The target is a response regulator from Flavobacteriaceae, possibly a single domain of the full protein. Its binding site is a hydrophobic patch formed by two helices and a loop, with acidic side chains around the rim.

Target sequence: MKEIFIVEDDQDIRELIELLLSDAYTVRSFPNAERFKNSIATGRPDLILMDIMLPDGNGQEMCKKLAQNKETNEIPVILMSAHTDIVDETACDFIAKPFDVDDLLLRIEKHINA

The starting design, a 72-residue minibinder: SGVYILMRSLEWARRVRVTLEELKILLRYAIKTLGPELAEIKRYVEGVVAEEEGDVEEIIDDIVRRFGSLAQ

The predicted pose of the binder on its target:
């Protein structure tokens, strides 16, 4: 079963995404960048779903760092945005919040099965 | 719109046959997407989340009947 890491500080959104994905994927969620960074150091998921705006970091900058590291550069990353301010040199796809549940599921499936 | 997102979530919930507690997870998300101009829907959905019992299909039908036309 493929594994997905979710980085999202809002508990309600974390619970929703866990509900949407747990039938098809193993899901681990993190409320902040620090806990995600600790986990990615010892285990690598098949996909990362991450907020751009985190209390202790910027998901777009973290996506760039993941893309530069040979141990993580093959992991697809989808950024979640509450803003439309997207940097054009990202190696990451994105989805706007609030999201359509089917759109999120299709986007994840596309990347995981690619 | 927040109403559109709510209706899409309810379609998914019916399709996968969520439990009442799982429906409440969806509804808590929907509450966050509903702006202040949608206070009536928000209050109604908050009431559903607060209840301990209920039939999921009837709840979904009622929300769709009351508010589905606003998703247009």
């Amino acid at each position: 079963m493929k594994e997905i890491f979710i980085v999202e500080d809002d508990q309600d959104i974390r619970e929703l995404i866990e509900l949407l994905l747990s039938d098809a994927y193993t899901v681990r969620s993190f409320p902040n960048a620090e806990r995600f960074k600790n986990s990615i150091a010892t285990g690598r998921p098949d996909l990362i779903l991450m907020d751009i705006m985190l209390p202790d970091g910027n998901g777009q900058e973290m996506c760039k760092k993941l893309a530069q590291n040979k141990e993580t550069n093959e992991i697809p990353v989808i950024l979640m945005s509450a803003h439309t301010d997207i940097v054009d040199e990202t190696a990451c796809d994105f989805i706007a919040k609030p999201f359509d549940v089917d759109d999120l599921l299709l986007r994840i499936e596309k990347h995981i099965n690619a | 719109s927040g109403v559109y997102i709510l209706m899409r979530s309810l379609e998914w919930a019916r399709r996968v046959r969520v439990t009442l507690e799982e429906l409440k997870i969806l509804l808590r998300y929907a509450i966050k997407t509903l702006g202040p101009e949608l206070a009536e829907i928000k209050r109604y959905v908050e009431g559903v989340v607060a209840e301990e019992e209920g039939d999921v299909e009837e709840i979904i039908d009622d929300i769709v009947r009351r508010f589905g036309s606003l998703a247009q």

All structures here, and the binding outcomes drawn from them, are computed rather than measured.

The binder meets the site with its first two helices. In the middle, its I5, W12, I25, L26 and Y29 cover a surface that includes target L16, L19, L20, P98, F99 and V101. On one flank, binder R8 and R15 pair with target aspartates, R8 with D100 and both with D102. On the other, binder R28 and K32 engage the target's D10, D12 and E15 cluster. Every change is made in the binder, and each mutant is compared with the reference, meaning the best design so far.

## Mutant 1: S9I, W12V, Y29V

When S9I, W12V and Y29V are introduced into the starting design, predicted binding declines sharply. In the reference, W12 rests on target L19, L20 and V101, while Y29 lies against target I13, L16, P98 and F99 and hydrogen-bonds to the F99 backbone. Binder S9 only grazes target V101. The mutant cannot be placed reliably, plausibly because two valines cannot fill the space of two aromatic rings.

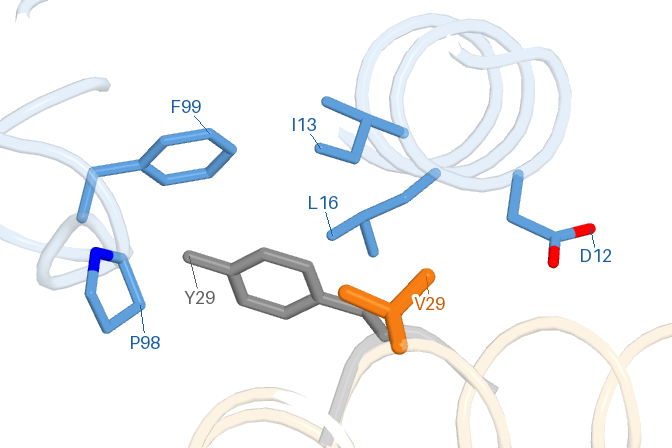
Y29V, with the old side chain in gray, the new one in orange, and target D12, I13, L16, P98 and F99 in blue. Here and below, any dashes link polar atoms that lie close in one sampled model; the description keeps to bonds found in a majority of the models.

## Mutant 2: I5F, W12V, K32Y

Given I5F, W12V and K32Y, the mutant is expected to fall far short of the reference. Binder I5 normally sits on target P98, F99 and D100, and K32 forms salt bridges with target D10 and D12. No dependable complex emerges. Crowding at the target loop, the missing tryptophan and the lost charge could each contribute.

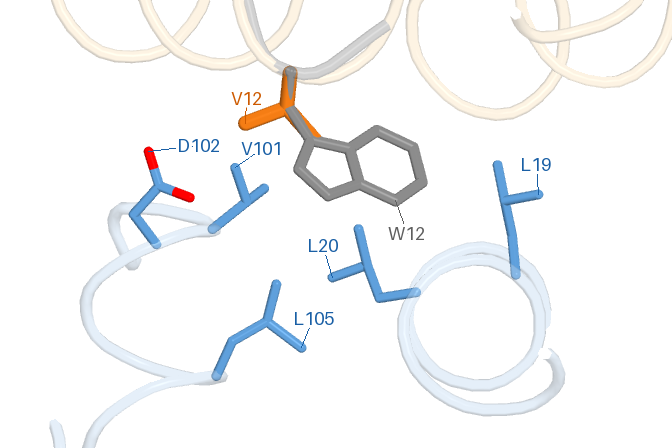
W12V, with the mutant overlaid on the reference pose, beside target L19, L20, V101, D102 and L105.

## Mutant 3: R8H, R15N, Y29L

For R8H, R15N and Y29L, the computed verdict is strongly unfavorable, and the binding mode is uncertain. Neither histidine nor asparagine matches the reach and steady charge that the arginines bring to target D100 and D102. Leucine stays hydrophobic but has no hydroxyl to offer the backbone of target F99. These effects cannot be separated here.

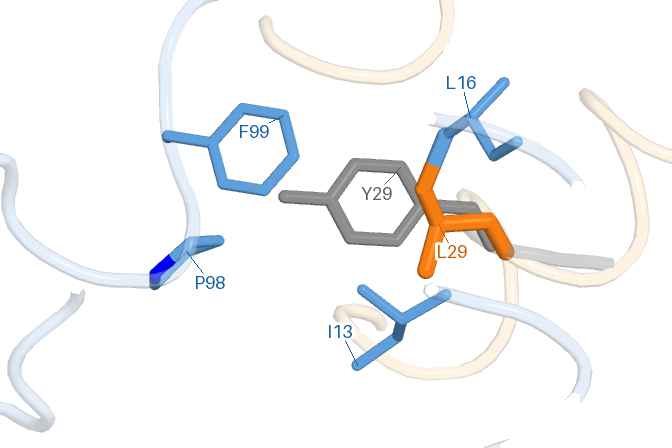
Y29L beside target I13, L16, P98 and F99.

## Mutant 4: Y4F, I5D, I25L

Modelling estimates that Y4F, I5D and I25L greatly diminish binding. Y4F removes the group that hydrogen-bonds to target D100, and I25L reshapes a side chain lying on target E15, L16 and L19. I5D looks the most suspect, putting a carboxylate where isoleucine meets target D100, but without a trustworthy pose that remains a guess.

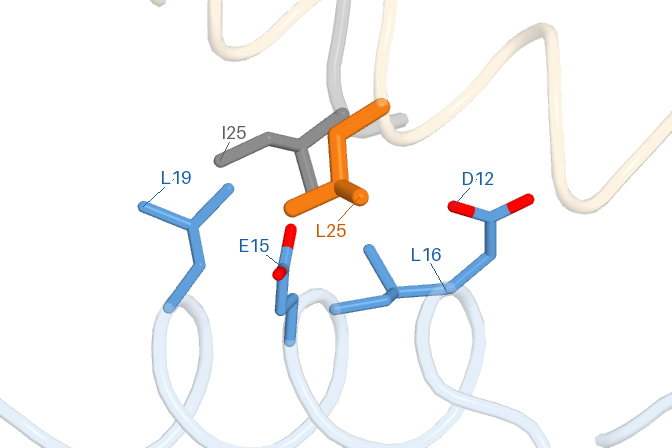
I25L beside target D12, E15, L16 and L19.

## Mutant 5: V16R

The binder bearing V16R is predicted to stick to the target better than the reference. Valine at this helix 1 position makes no lasting contact, whereas arginine reaches target D23, lies against it and forms a salt bridge. The gain could come from that pairing, from removing a hydrophobic group near the acidic rim, or both. This mutant becomes the reference.

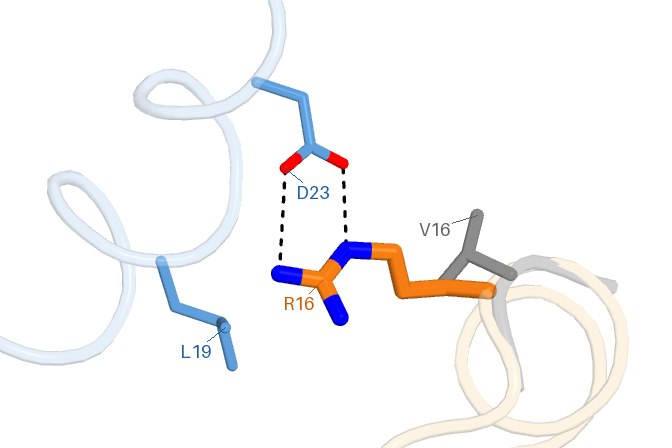
V16R with target L19 and D23.

## Mutant 6: S9L, T33A, K42R

When S9L, T33A and K42R enter the new reference, predicted binding holds about steady. L9 settles onto target V101, which serine only brushed, A33 keeps threonine's contact with target P98, and position 42 on helix 3 stays out of the interface. Elsewhere, binder Y29 picks up target I13 while binder L26 loses target L16. The changes are not kept.

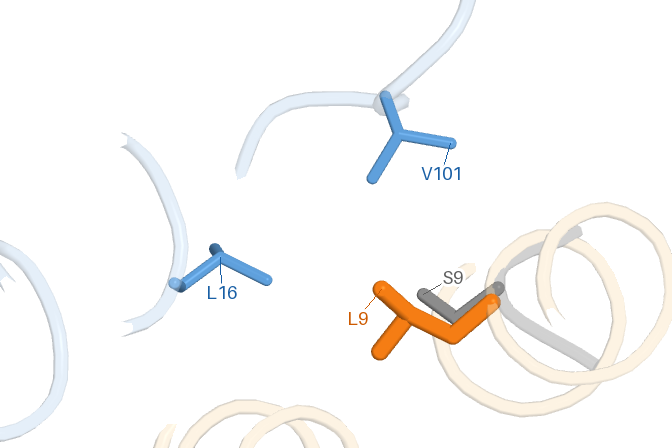
S9L with target L16 and V101.

## Mutant 7: S9L, A50E, E51N

Given S9L, A50E and E51N, the mutant is expected to roughly equal the reference. Again L9 gains target V101, binder Y29 gains target I13, and binder L26 lets go of target L16. The two helix 3 positions have no consistent partner before or after, and the reference stands.

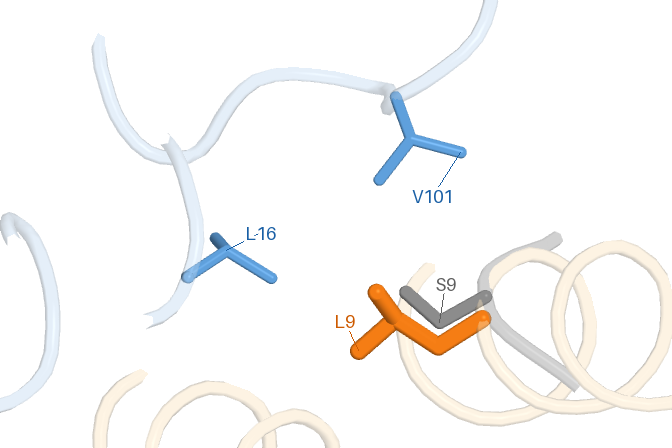
S9L in this mutant, beside target L16 and V101.

## Mutant 8: W12L, R16H, Y29I

Looking at W12L, R16H and Y29I, the predicted verdict is heavily unfavorable. In this reference W12 spans target L19, L20, V101 and L105, R16 pairs with target D23, and Y29 holds target L16 and F99. The mutant finds no convincing pose, which suggests that hydrophobicity alone cannot replace the rings, though the histidine may share the blame.

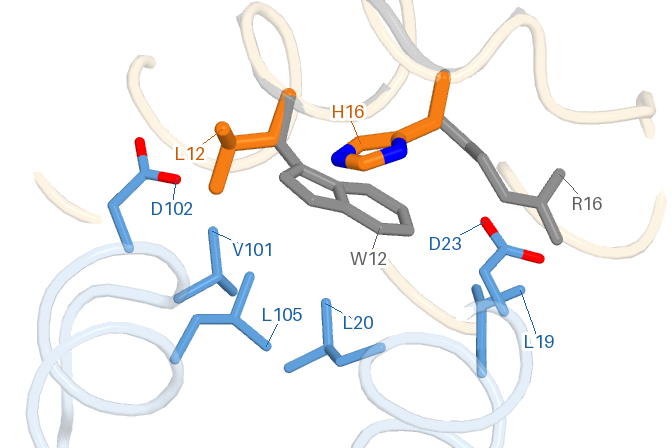
W12L and R16H, overlaid on the reference pose, with target L19, L20, D23, V101, D102 and L105.

## Mutant 9: S9L

Modelling estimates that S9L alone leaves binding essentially unchanged. Leucine again meets target V101, but binder L26 comes off target L16 and binder R8 no longer lies against target D100. The new contact seems to be paid for with existing ones, and serine stays.

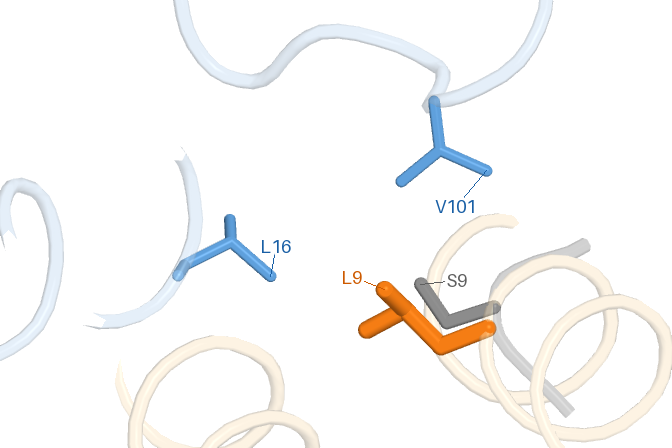
The lone S9L change near target L16 and V101.

## Mutant 10: T33A, E46Q, E52F

The binder bearing T33A, E46Q and E52F is predicted to hold the target better than the reference. A33 still touches target P98, and binder K32 adds a contact with target I13. Positions 46 and 52 engage nothing on the target, so contacts explain little. Shedding two negative charges may help against an acidic site, but no single change can be credited. All three pass into the new reference.

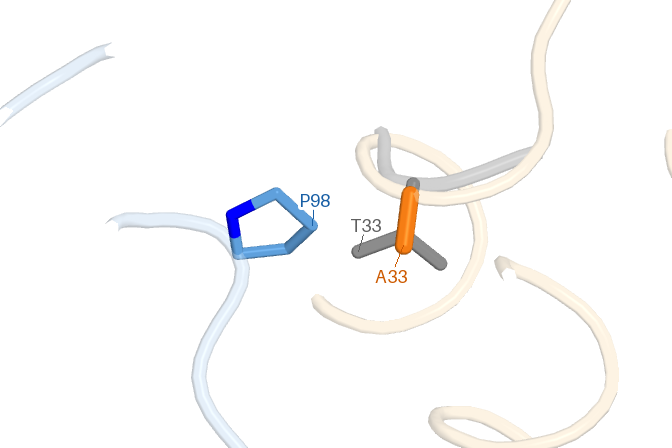
T33A against target P98.

## Mutant 11: R16L

When R16L is introduced, predicted binding drops steeply. Leucine gives up both the packing and the salt bridge with target D23, and binder W12 loses target L105. As with the original valine, an aliphatic side chain appears poorly suited to this edge of the site.

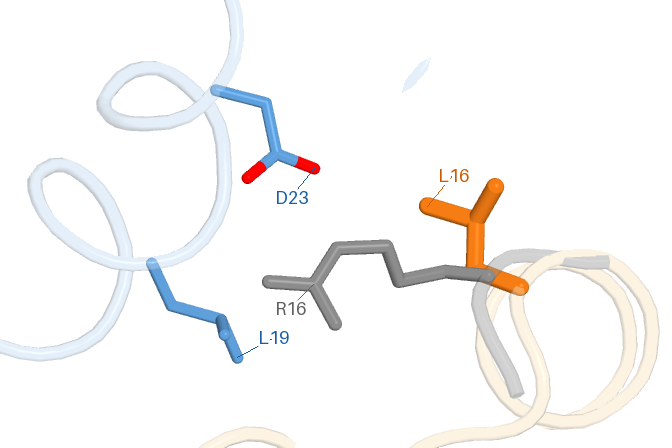
R16L with target L19 and D23.

## Mutant 12: I5S, R15Q, A33S

Given I5S, R15Q and A33S, expected binding falls well below that of the reference. S5 trades isoleucine's coverage of target P98, F99 and D100 for a hydrogen bond to D100. Q15 loses the bridge to target D102, while S33 stays on target P98. Binder R8 also releases target D100, and R16 fits less closely against target D23. New contacts from binder Y29 to target I13 and P98 apparently do not compensate.

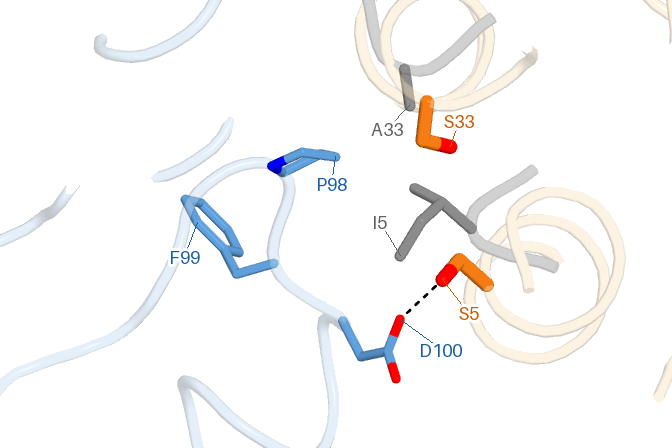
I5S and A33S along target P98, F99 and D100.

## Mutant 13: R28Y

For R28Y, the computed verdict is strongly unfavorable. Arginine bridges target D12 and E15, whereas tyrosine finds no stable partner. Neighboring binder K32 also loses its packing against target D10 and I13. Although binder R8 and Y29 gain contact with target D102 and P98, respectively, this acidic flank seems to need the long, positive side chain.

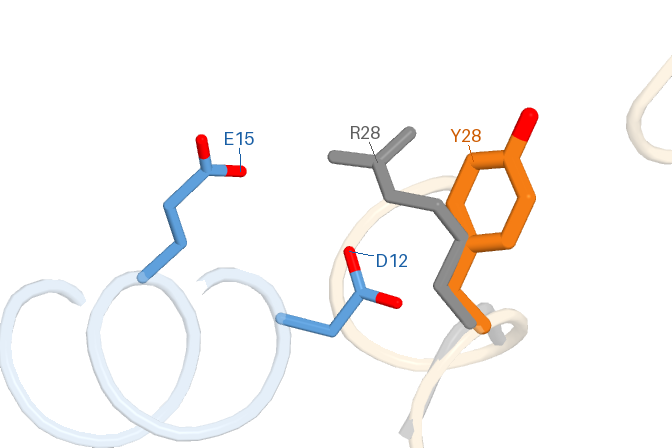
R28Y facing target D12 and E15.

## Mutant 14: R15A

Modelling estimates that R15A diminishes binding. Alanine cannot bridge to target D102. In addition, binder R8 loses its salt bridge with target D100 and R16 its packing on target D23, so R15 may help seat this whole side of helix 1.

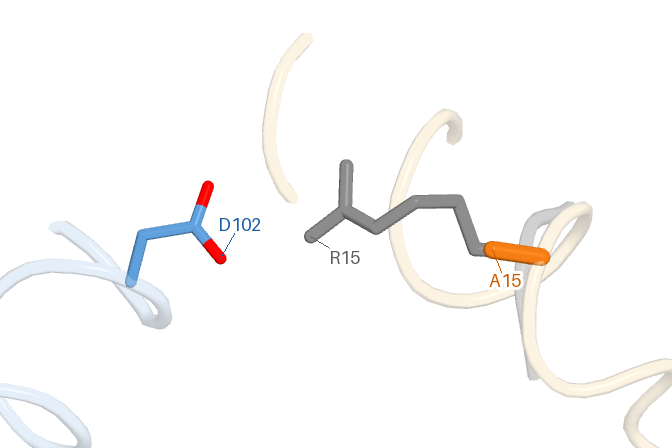
R15A opposite target D102.

## Mutant 15: Y4N, R8L, R28V

The binder bearing Y4N, R8L and R28V is predicted to stick far worse than the reference. Position 4 loses only a marginal contact with target D100. L8 and V28 still touch target D100 and D12, respectively, but their salt bridges are gone, and binder K32 loosens from target D10 and I13. Nonpolar contact with these aspartates is probably a poor substitute for charge pairing.

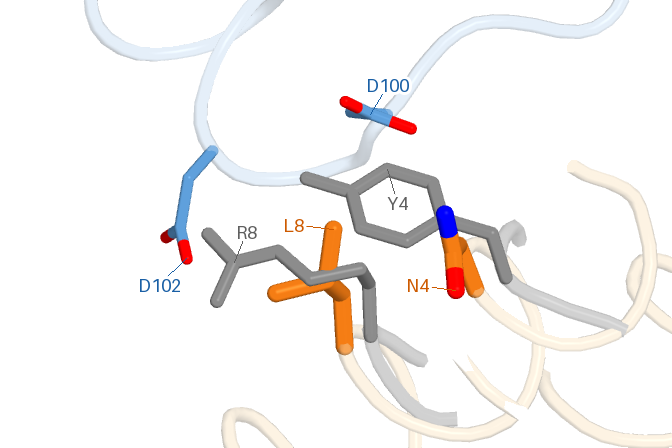
R8L and Y4N with target D100 and D102.

## Mutant 16: R16N

When R16N is introduced, predicted binding holds about steady, even though asparagine makes no lasting contact with target D23. The salt bridge therefore looks dispensable. Since valine and leucine both fare worse than arginine, polarity may be what matters here, something the contacts alone do not show. The reference keeps R16.

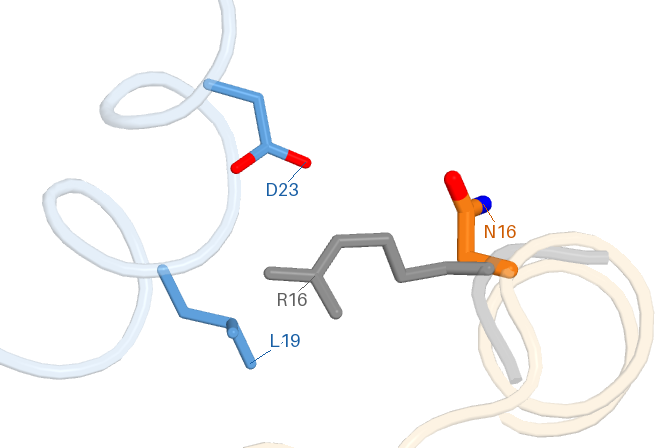
R16N with target L19 and D23.

## Mutant 17: R15E, K32R, A33E

Given R15E, K32R and A33E, the mutant is expected to trail the reference by a wide margin. E15 in the binder loses target D102. R32 keeps the bridges to target D10 and D12 without lysine's packing, and E33 still touches target P98. Binder I5 slips off target F99, R8 loses its bridge to target D100, and R28 its packing on target D12. Repulsion between the added glutamates and the acidic site is a likely contributor.

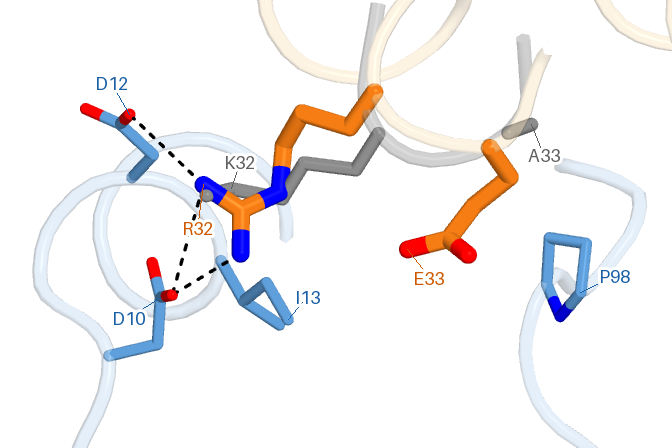
K32R and A33E with target D10, D12, I13 and P98.

## What the target wants

The best design is mutant 10, which carries V16R, T33A, E46Q and E52F and is predicted to bind far better than the start, with a confidently modelled interface.

Final sequence: SGVYILMRSLEWARRRRVTLEELKILLRYAIKALGPELAEIKRYVQGVVAEFEGDVEEIIDDIVRRFGSLAQ

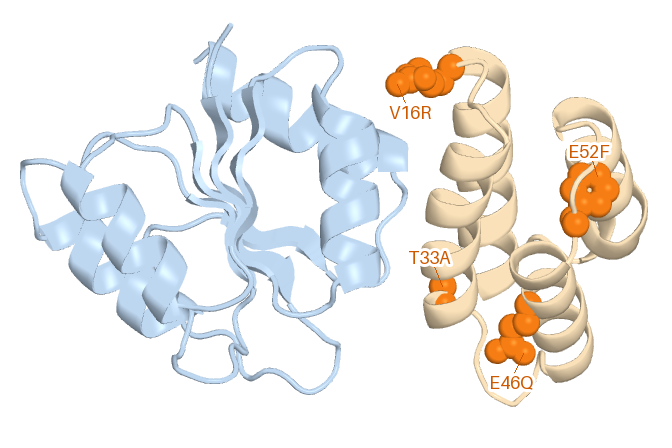
The final complex, with the target in pale blue, the binder in pale orange, and side chains that differ from the start as orange spheres.

The predictions favor a hydrophobic center flanked by positive charge. Binder W12 covers target L19, L20, V101 and L105, and Y29 combines packing on target L16 and F99 with a backbone hydrogen bond. Binder I5 and A33 sit on the target's P98 loop, while binder E22, I25 and L26 gather around target L19. Every mutant replacing I5, W12 or Y29 fares much worse, though always alongside other changes, so keeping the isoleucine and both rings is the safer choice.

At the rim, the predictions favor long, basic side chains: R8 and R15 toward target D100 and D102, and R28 and K32 toward target D10, D12 and E15. Single changes support this for R15 and especially R28. Binder position 16 does best when polar, with arginine and asparagine about equal, and extra bulk from leucine at position 9 brings no predicted gain. The things to avoid are shrinking the central aromatics, placing an aliphatic residue at position 16, and neutralizing or reversing the charges on the two main flanks.